# Nanobody variants against a BrnT family toxin

## The starting interface

The starting design was a 118-residue nanobody (VHH) modelled against a BrnT family toxin from the Telluria group. All structures and binding outcomes here are computed predictions, not measurements.

Target sequence, possibly one domain of the protein: MTIYTWDEAKRKTNLRKHGLDFADAPEVLEDSRSYSTEDTRYHYSERRFLTVGFSQGKEVAVIYAEQQNGIRIISFRKASRIERRVLLGA

Starting binder: EVQLVESGGGLVQPGGSLRLSCAASGFTFSSYWMSWVRQAPGKGLEWIGRIFSSGYPNYNPSLKSLVTISRDNSKNTLYLQMNSLRAEDTATYYCARHKVGNDEPDYWGQGTTVTVSS

The two are predicted to dock like this:
């Protein structure tokens, strides 16, 4: 069983900024149509991963870290153009 | 052409140790969660544990003290270290691939058989 966690203040900020609630992110990760990859674009203090999938019919991206009992949600946003093309072309 | 090939099985004495390997090909190994599952003769599947893309494992609580799961993403290889083996550990051992966030495997290996016999 995968446990999902997040910072509540970041959840509120993310919802206001992007219109996407962290509480909906687990369904994106669990959807069989999604794809996942490690995010190596920046030098993070921890390894970060990206899942691109669907939320409410729209293409989205969930940024997360893995931890002992599951996944910590970091950010939830609309998919970029490149990310969307990979998702839909698959 | 996804392939998962387990190896390292065989006959081992009670109290012994064994390391199983699972060679992966045909996909980006580092982007997937992996698991080990075993099936004793005449029994159902028993989940051993899972390892995240980062290398962080979760274990079946009843087996946690006896097994270690690791991965080497540079070699596309998953490992299962088993210690203090008993006759009840006799089984076919399978590696399995999971998409992130999914508890159900989407690909299975053929298995490798471990026999623990005195």
């Amino acid at each position: 069983m995968t446990i999902y966690t997040w910072d509540e203040a970041k959840r509120k900020t993310n919802l206001r900024k992007h219109g996407l609630d962290f509480a909906d992110a687990p369904e994106v990760l669990e959807d069989s149509r999604s794809y996942s990859t490690e995010d190596t674009r920046y030098h993070y203090s921890e390894r970060r991963f990206l899942t691109v999938g669907f939320s409410q019919g729209k293409e989205v991206a969930v940024i997360y870290a893995e931890q002992q009992n599951g996944i910590r949600i970091i950010s939830f946003r609309k998919a970029s153009r490149i990310e969307r093309r990979v998702l839909l072309g698959a | 052409e996804v392939q998962l090939v387990e190896s390292g099985g065989g006959l081992v004495q009670p109290g012994g140790s064994l390391r199983l390997s699972c060679a992966a090909s045909g996909f980006t190994f580092s982007s997937y969660w992996m698991s080990w599952v075993r099936q004793a003769p005449g029994k159902g599947l028993e989940w051993i544990g899972r390892i995240f893309s980062s290398g962080y494992p979760n274990y079946n609580p009843s087996l946690k003290s006896l097994v270690t799961i690791s991965r080497d993403n540079s070699k596309n290889t998953l490992y299962l270290q088993m210690n203090s083996l008993r006759a009840e550990d006799t089984a076919t051992y399978y590696c399995a691939r999971h998409k992130v966030g999914n508890d159900e495997p989407d690909y299975w290996g053929q298995g490798t058989t471990v026999t623990v016999s005195s």

Numbering is sequential along each chain rather than by an antibody scheme. Residues belong to the binder unless marked as the target's.

All three CDRs met the target's strands and neighbouring loops. In CDR1, S31 hydrogen-bonded to the backbone of target S36, and W33 to target E66. CDR2 gathered around target E66, extending to target F49 and Q68. In CDR3, K99 bonded to the backbone of target S32 and S34, V100 rested against target S36 and Y64, and N102 touched target E30.

## Contacts across the three CDRs

The first variant combined W to F at position 33 with V to I at position 100. Besides its hydrogen bond, W33 had packed against target T2 and I71, while V100 had met target S36 and Y64. With these mutations, the binder was predicted to grip the target far worse, and the start remained the incumbent. No reliable pose emerged. Phenylalanine lacks tryptophan's hydrogen-bond donor, but either mutation could have been responsible.

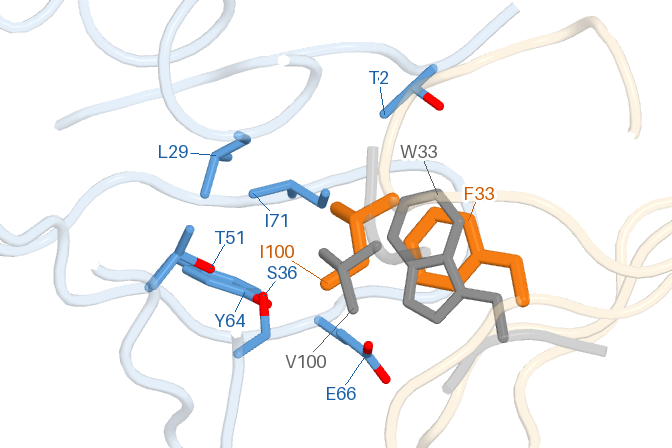
W to F at position 33 and V to I at position 100, with old side chains gray, new ones orange, and target residues, including Y64, E66 and I71, blue. These views use one predicted model apiece and draw its polar contacts as dashes; a bond that most other predictions lack is treated as absent in the text.

Next came R to K at position 50 and S to T at position 53. R50 had hydrogen-bonded to target T2, and S53 had touched target F49 while its backbone bonded to target E66. Upon these mutations, the complex was expected to form less readily, and neither was kept. The pose was uncertain, leaving lysine's shorter reach and threonine's branching as possible causes.

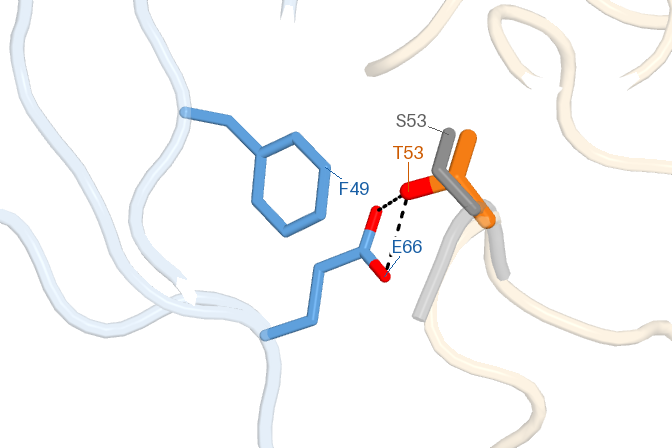
S to T at position 53, beside target F49 and E66.

S to Y at position 54 replaced a serine that lay against target R47, F49 and E66, bonding to target R47 and E66 through its backbone and to the latter through its hydroxyl too. In predicted binding, this variant ranked alongside the incumbent, which stayed. Y54 hydrogen-bonded to target E38 and still contacted target R47 and F49, while F52 picked up target N69. These gains may have offset the lost bonds.

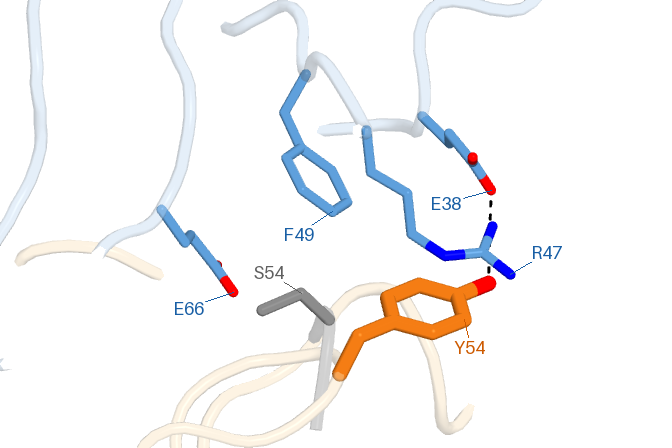
S to Y at position 54, among target E38, R47, F49 and E66.

## CDR2 along the target's E66 to Q68 stretch, and CDR3

N to Y at position 58 removed an amide that hydrogen-bonded to the backbone of target Q68. The computed consequence for complex formation was a loss, so N58 stayed. The variant could not be placed with confidence. A bulky ring probably could not reproduce asparagine's short link to the target loop.

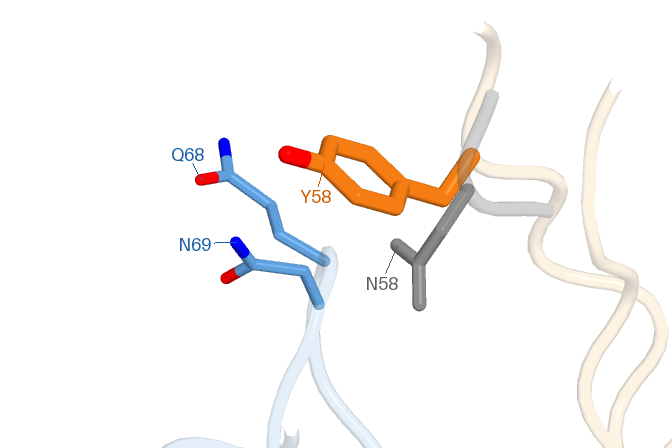
N to Y at position 58, near target Q68 and N69.

Y to E at position 56 was paired with D to F at position 103. Y56 had leaned on target Q67 and Q68, whereas D103 had only grazed target M1 and T2. This variant was predicted to bind far worse and was dropped. Without a dependable pose the cause remained open, though a new negative charge near target E66 could have been unfavorable.

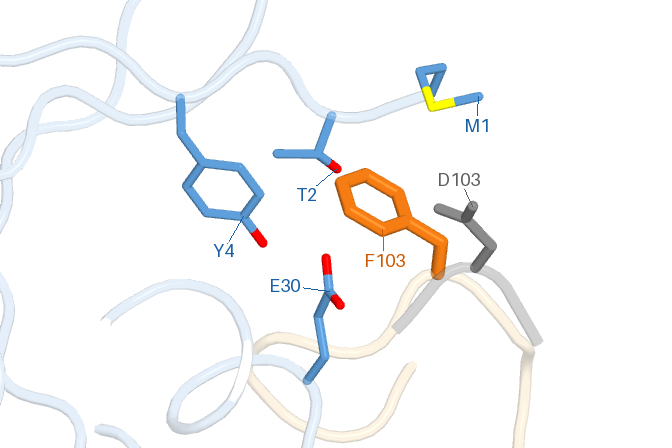
D to F at position 103, overlaid on the incumbent's pose near target M1, T2, Y4 and E30.

S to I at position 54 and N to L at position 58 replaced side chains that hydrogen-bonded to target E66 and the backbone of target Q68, respectively. With both, the modelled binder gripped the target far worse, and the incumbent held. No clear pose was found. Neither aliphatic side chain can hydrogen-bond, which plausibly contributed.

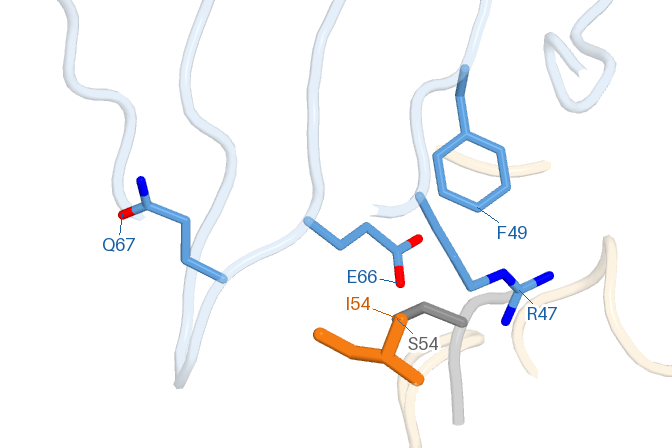
S to I at position 54, near target R47, F49, E66 and Q67.

Another variant carried P to Y at position 57 and V to L at position 100. P57 had made no consistent target contact, and V100 had sat against target S36 and Y64. The complex was predicted to form much less readily, so both were discarded. The binding geometry was unresolved. Losing proline may have loosened CDR2, or leucine may have fitted valine's site poorly.

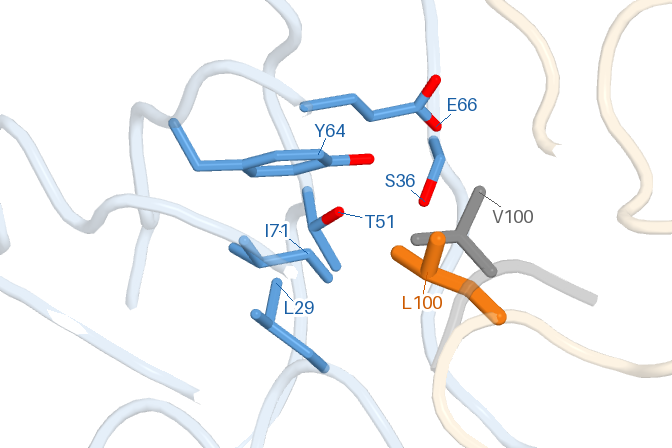
V to L at position 100, with target L29, S36, Y64 and I71.

R to T at position 50 and N to E at position 58 altered the residues bonded to target T2 and the backbone of target Q68. As a binder, this variant was computed to rank far below the incumbent and was set aside. It had no trustworthy pose. Glutamate cannot donate a hydrogen bond to a backbone carbonyl, and the pair also made CDR2 more negative near target E66; either might have mattered.

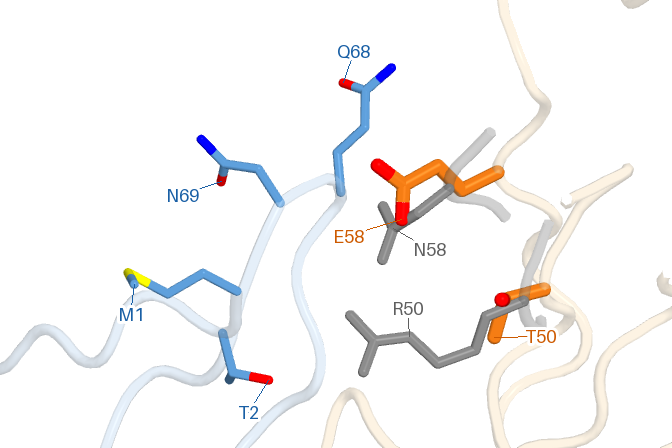
R to T at position 50 and N to E at position 58, with target M1, T2, Q68 and N69.

Y to F at position 56 took the hydroxyl off the ring that rested on target Q67 and Q68. This made essentially no difference to predicted complex formation, and Y56 was retained. F56 only brushed target E66, suggesting that neither the hydroxyl nor the original packing contributed much.

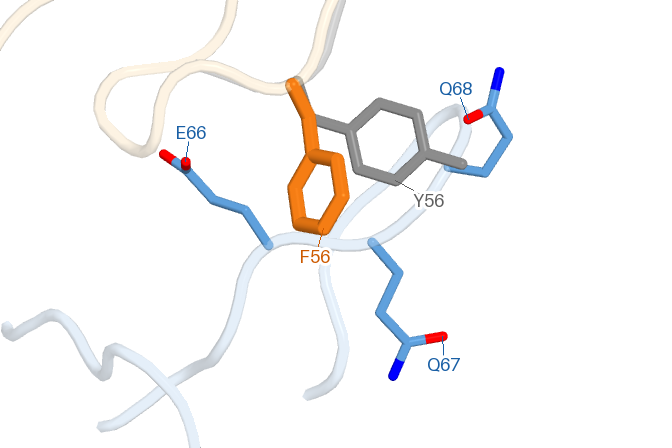
Y to F at position 56, beside target E66, Q67 and Q68.

## Around target F49, E66 and T2

S to W at position 54 came with G to W at position 101. S54 had engaged target R47, F49 and E66, and G101 had made glancing contact with target Y4 and E30. This variant was expected to bind far worse and went no further. Its pose was uncertain. Two indoles may have crowded the interface, although the tolerated tyrosine argued against a simple size limit at position 54.

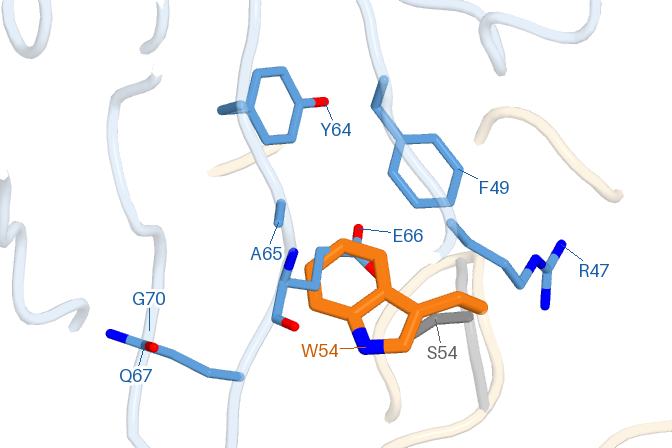
S to W at position 54, overlaid on the incumbent's pose near target R47, F49, Y64 and E66.

S to G at position 54 and Y to R at position 56 removed the hydroxyl bonded to target E66 and the ring lying on target Q67 and Q68. With them, the binder was predicted to grip the target worse, leaving the incumbent in place. No reliable pose was available to explain the loss or assign it to either mutation.

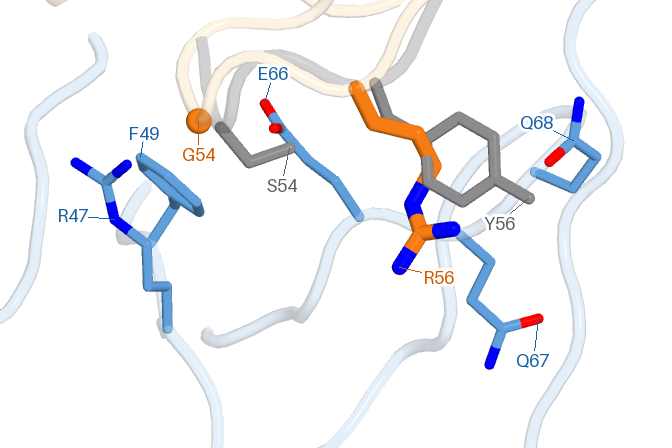
S to G at position 54 and Y to R at position 56, with target R47, F49, E66, Q67 and Q68.

S to L at position 53 changed the small polar residue that touched target F49 and bonded through its backbone to target E66. Upon this mutation, the modelled complex formed far more readily, and the variant became the incumbent. L53 kept both interactions and also packed against target E66. Elsewhere, D103 gained hydrogen bonds to target T2, while F52 lost its packing with target G70, and S54 with target R47 and E66. Leucine probably buried the aromatic surface of target F49 better than serine had.

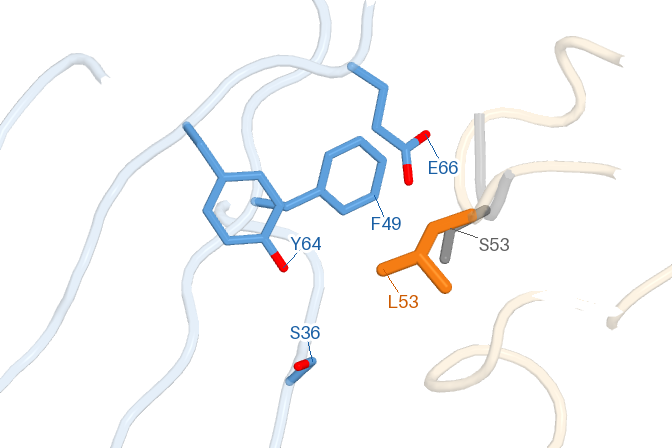
S to L at position 53, among target S36, F49, Y64 and E66.

On the L53 background, R to I at position 50 was combined with Y to D at position 56. R50 had bonded to target T2, and Y56 had contacted target Q68. In predicted binding, the variant ranked below the incumbent and was not kept. Neither new residue held a consistent target contact, and D103 lost its bonds to target T2, although the G101 backbone gained a bond there. That replacement apparently did not cover the losses.

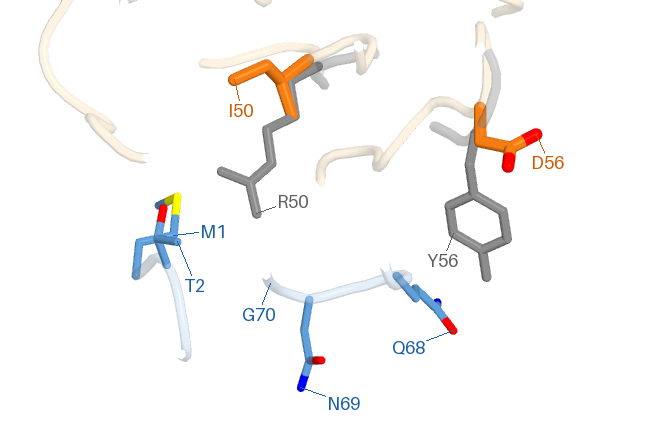
R to I at position 50 and Y to D at position 56, near target T2, Q68 and N69.

## The patch around target Y64

L to N at position 53 was tried with V to L at position 100. L53 had packed against target F49 and E66, and V100 against target Y64. The predicted consequence for complex formation was a large loss, so L53 and V100 stayed. No convincing pose emerged. A polar amide may have suited target F49 poorly, but L100 had also appeared in an earlier unfavorable pair.

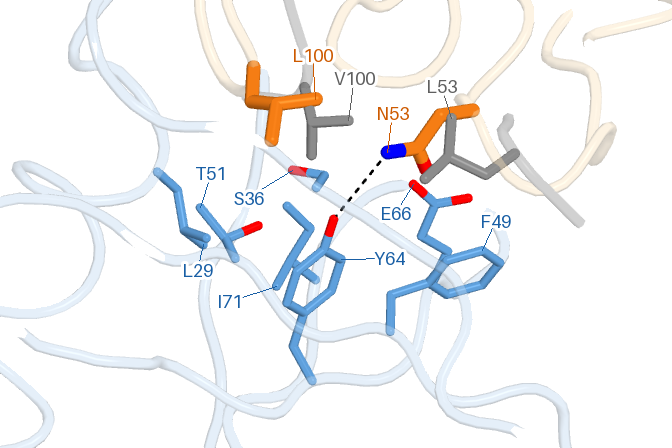
L to N at position 53 and V to L at position 100, with target S36, F49, Y64 and E66.

V to H at position 100 changed only the residue against target Y64. This variant was computed to bind far worse, and valine was retained. Although the pose was unresolved, the single mutation suggested that a larger, more polar ring was ill suited to a site occupied by a compact hydrophobic side chain.

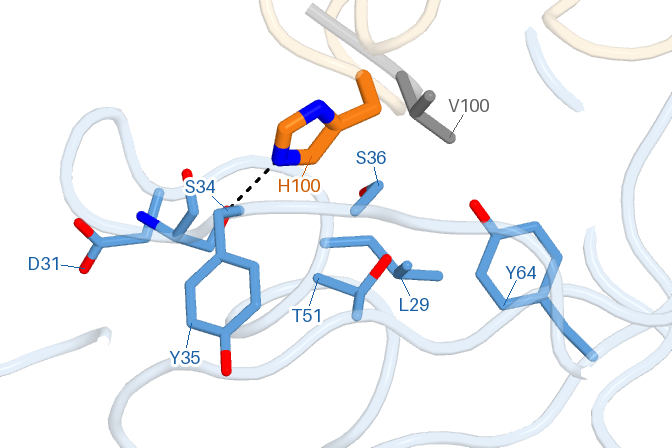
V to H at position 100, near target L29, S34, S36 and Y64.

## Target S36, E66 and the L29 helix

S to N at position 31 was paired with F to M at position 52. S31 had bonded to the backbone of target S36, and F52 had rested on target E66. With these mutations, the binder was predicted to grip the target better, and both were carried forward. N31 kept the bond and added packing with target S36 and T37, while M52 stayed on target E66. S54 and Y56 regained packing with target E66 and Q67, respectively, and K99 its bond to target S32, but R50 and D103 lost their bonds to target T2. Asparagine's reach or methionine's flexibility may have improved the fit.

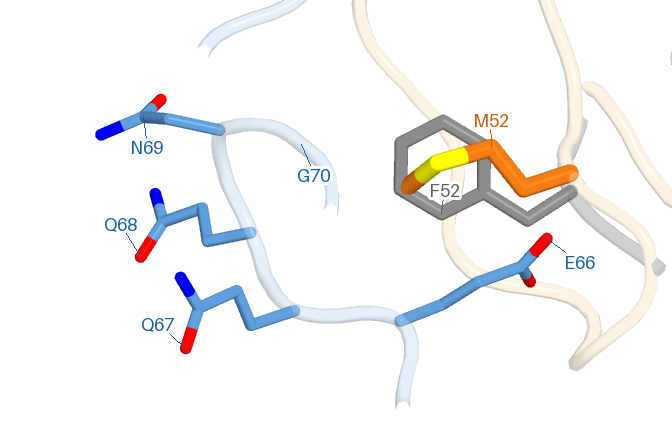
F to M at position 52, beside target E66 through G70.

N to D at position 31 and S to R at position 54 followed. N31 had engaged target S36 and T37, and S54 target R47, F49 and E66. Upon these mutations, the complex was expected to form far less readily, and the incumbent stood. There was no dependable pose. Aspartate lacks asparagine's donor group, and arginine might have repelled target R47, but their effects were not separated.

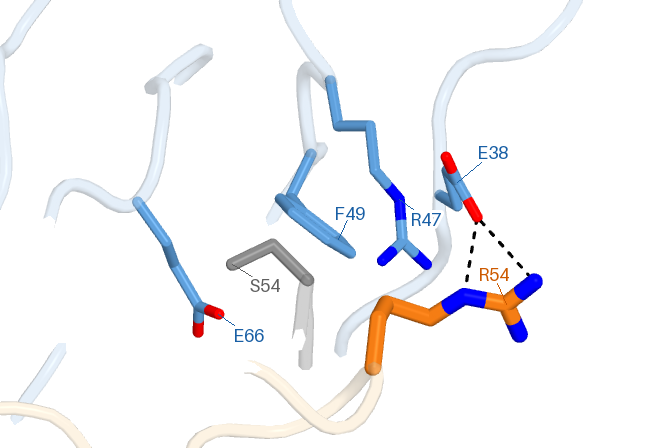
S to R at position 54, among target E38, R47, F49 and E66.

P to T at position 57 was combined with G to A at position 101. P57 had lacked a stable target contact, and G101 had only skimmed target Y4 and E30. In predicted binding, this variant ranked above the incumbent and replaced it. The T57 backbone hydrogen-bonded to target Q68, and A101 packed against target L29, while W33 lost its packing with target T2 and S54 its backbone bond to target R47. Replacing proline frees a backbone NH and alanine adds a methyl group, so either or both may have helped.

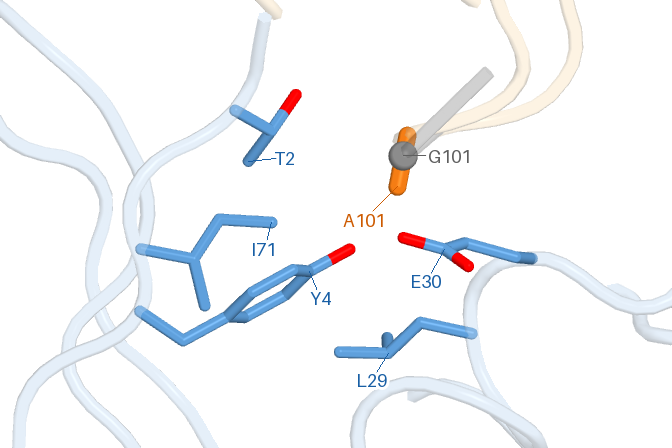
G to A at position 101, near target Y4, L29, E30 and I71.

## The final interface

The best design carried N31, M52, L53, T57 and A101, and was predicted to bind far better than the start, with a confidently modelled interface.

Final binder: EVQLVESGGGLVQPGGSLRLSCAASGFTFSNYWMSWVRQAPGKGLEWIGRIMLSGYTNYNPSLKSLVTISRDNSKNTLYLQMNSLRAEDTATYYCARHKVANDEPDYWGQGTTVTVSS

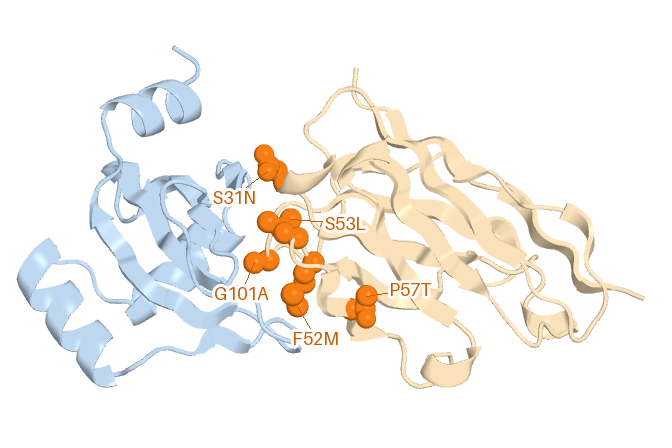
The whole final complex, with the target pale blue, the binder pale orange, and side chains that differ from the start as orange spheres.

The predictions favored a binder that surrounded target E66 with hydrogen bonds from W33, the S54 hydroxyl and the CDR2 backbone, with hydrophobic packing nearby. The clearest preferences were leucine at position 53 against target F49, compact valine at position 100 against target Y64, and asparagine at position 58 for the backbone of target Q68. An amide at position 31 with methionine at 52, and threonine at 57 with alanine at 101, were supported only as pairs. K99 bonded to the target backbone but was never varied. Tyrosine at position 54 and phenylalanine at 56 were tolerated without gain.

The predictions argued directly against histidine at position 100 and tyrosine at 58. Less certainly, because the mutations came in pairs, they also disfavored larger aliphatic residues at 100, threonine or asparagine at 53, replacing W33 or R50, and introducing charges at 31, 54, 56 or 58.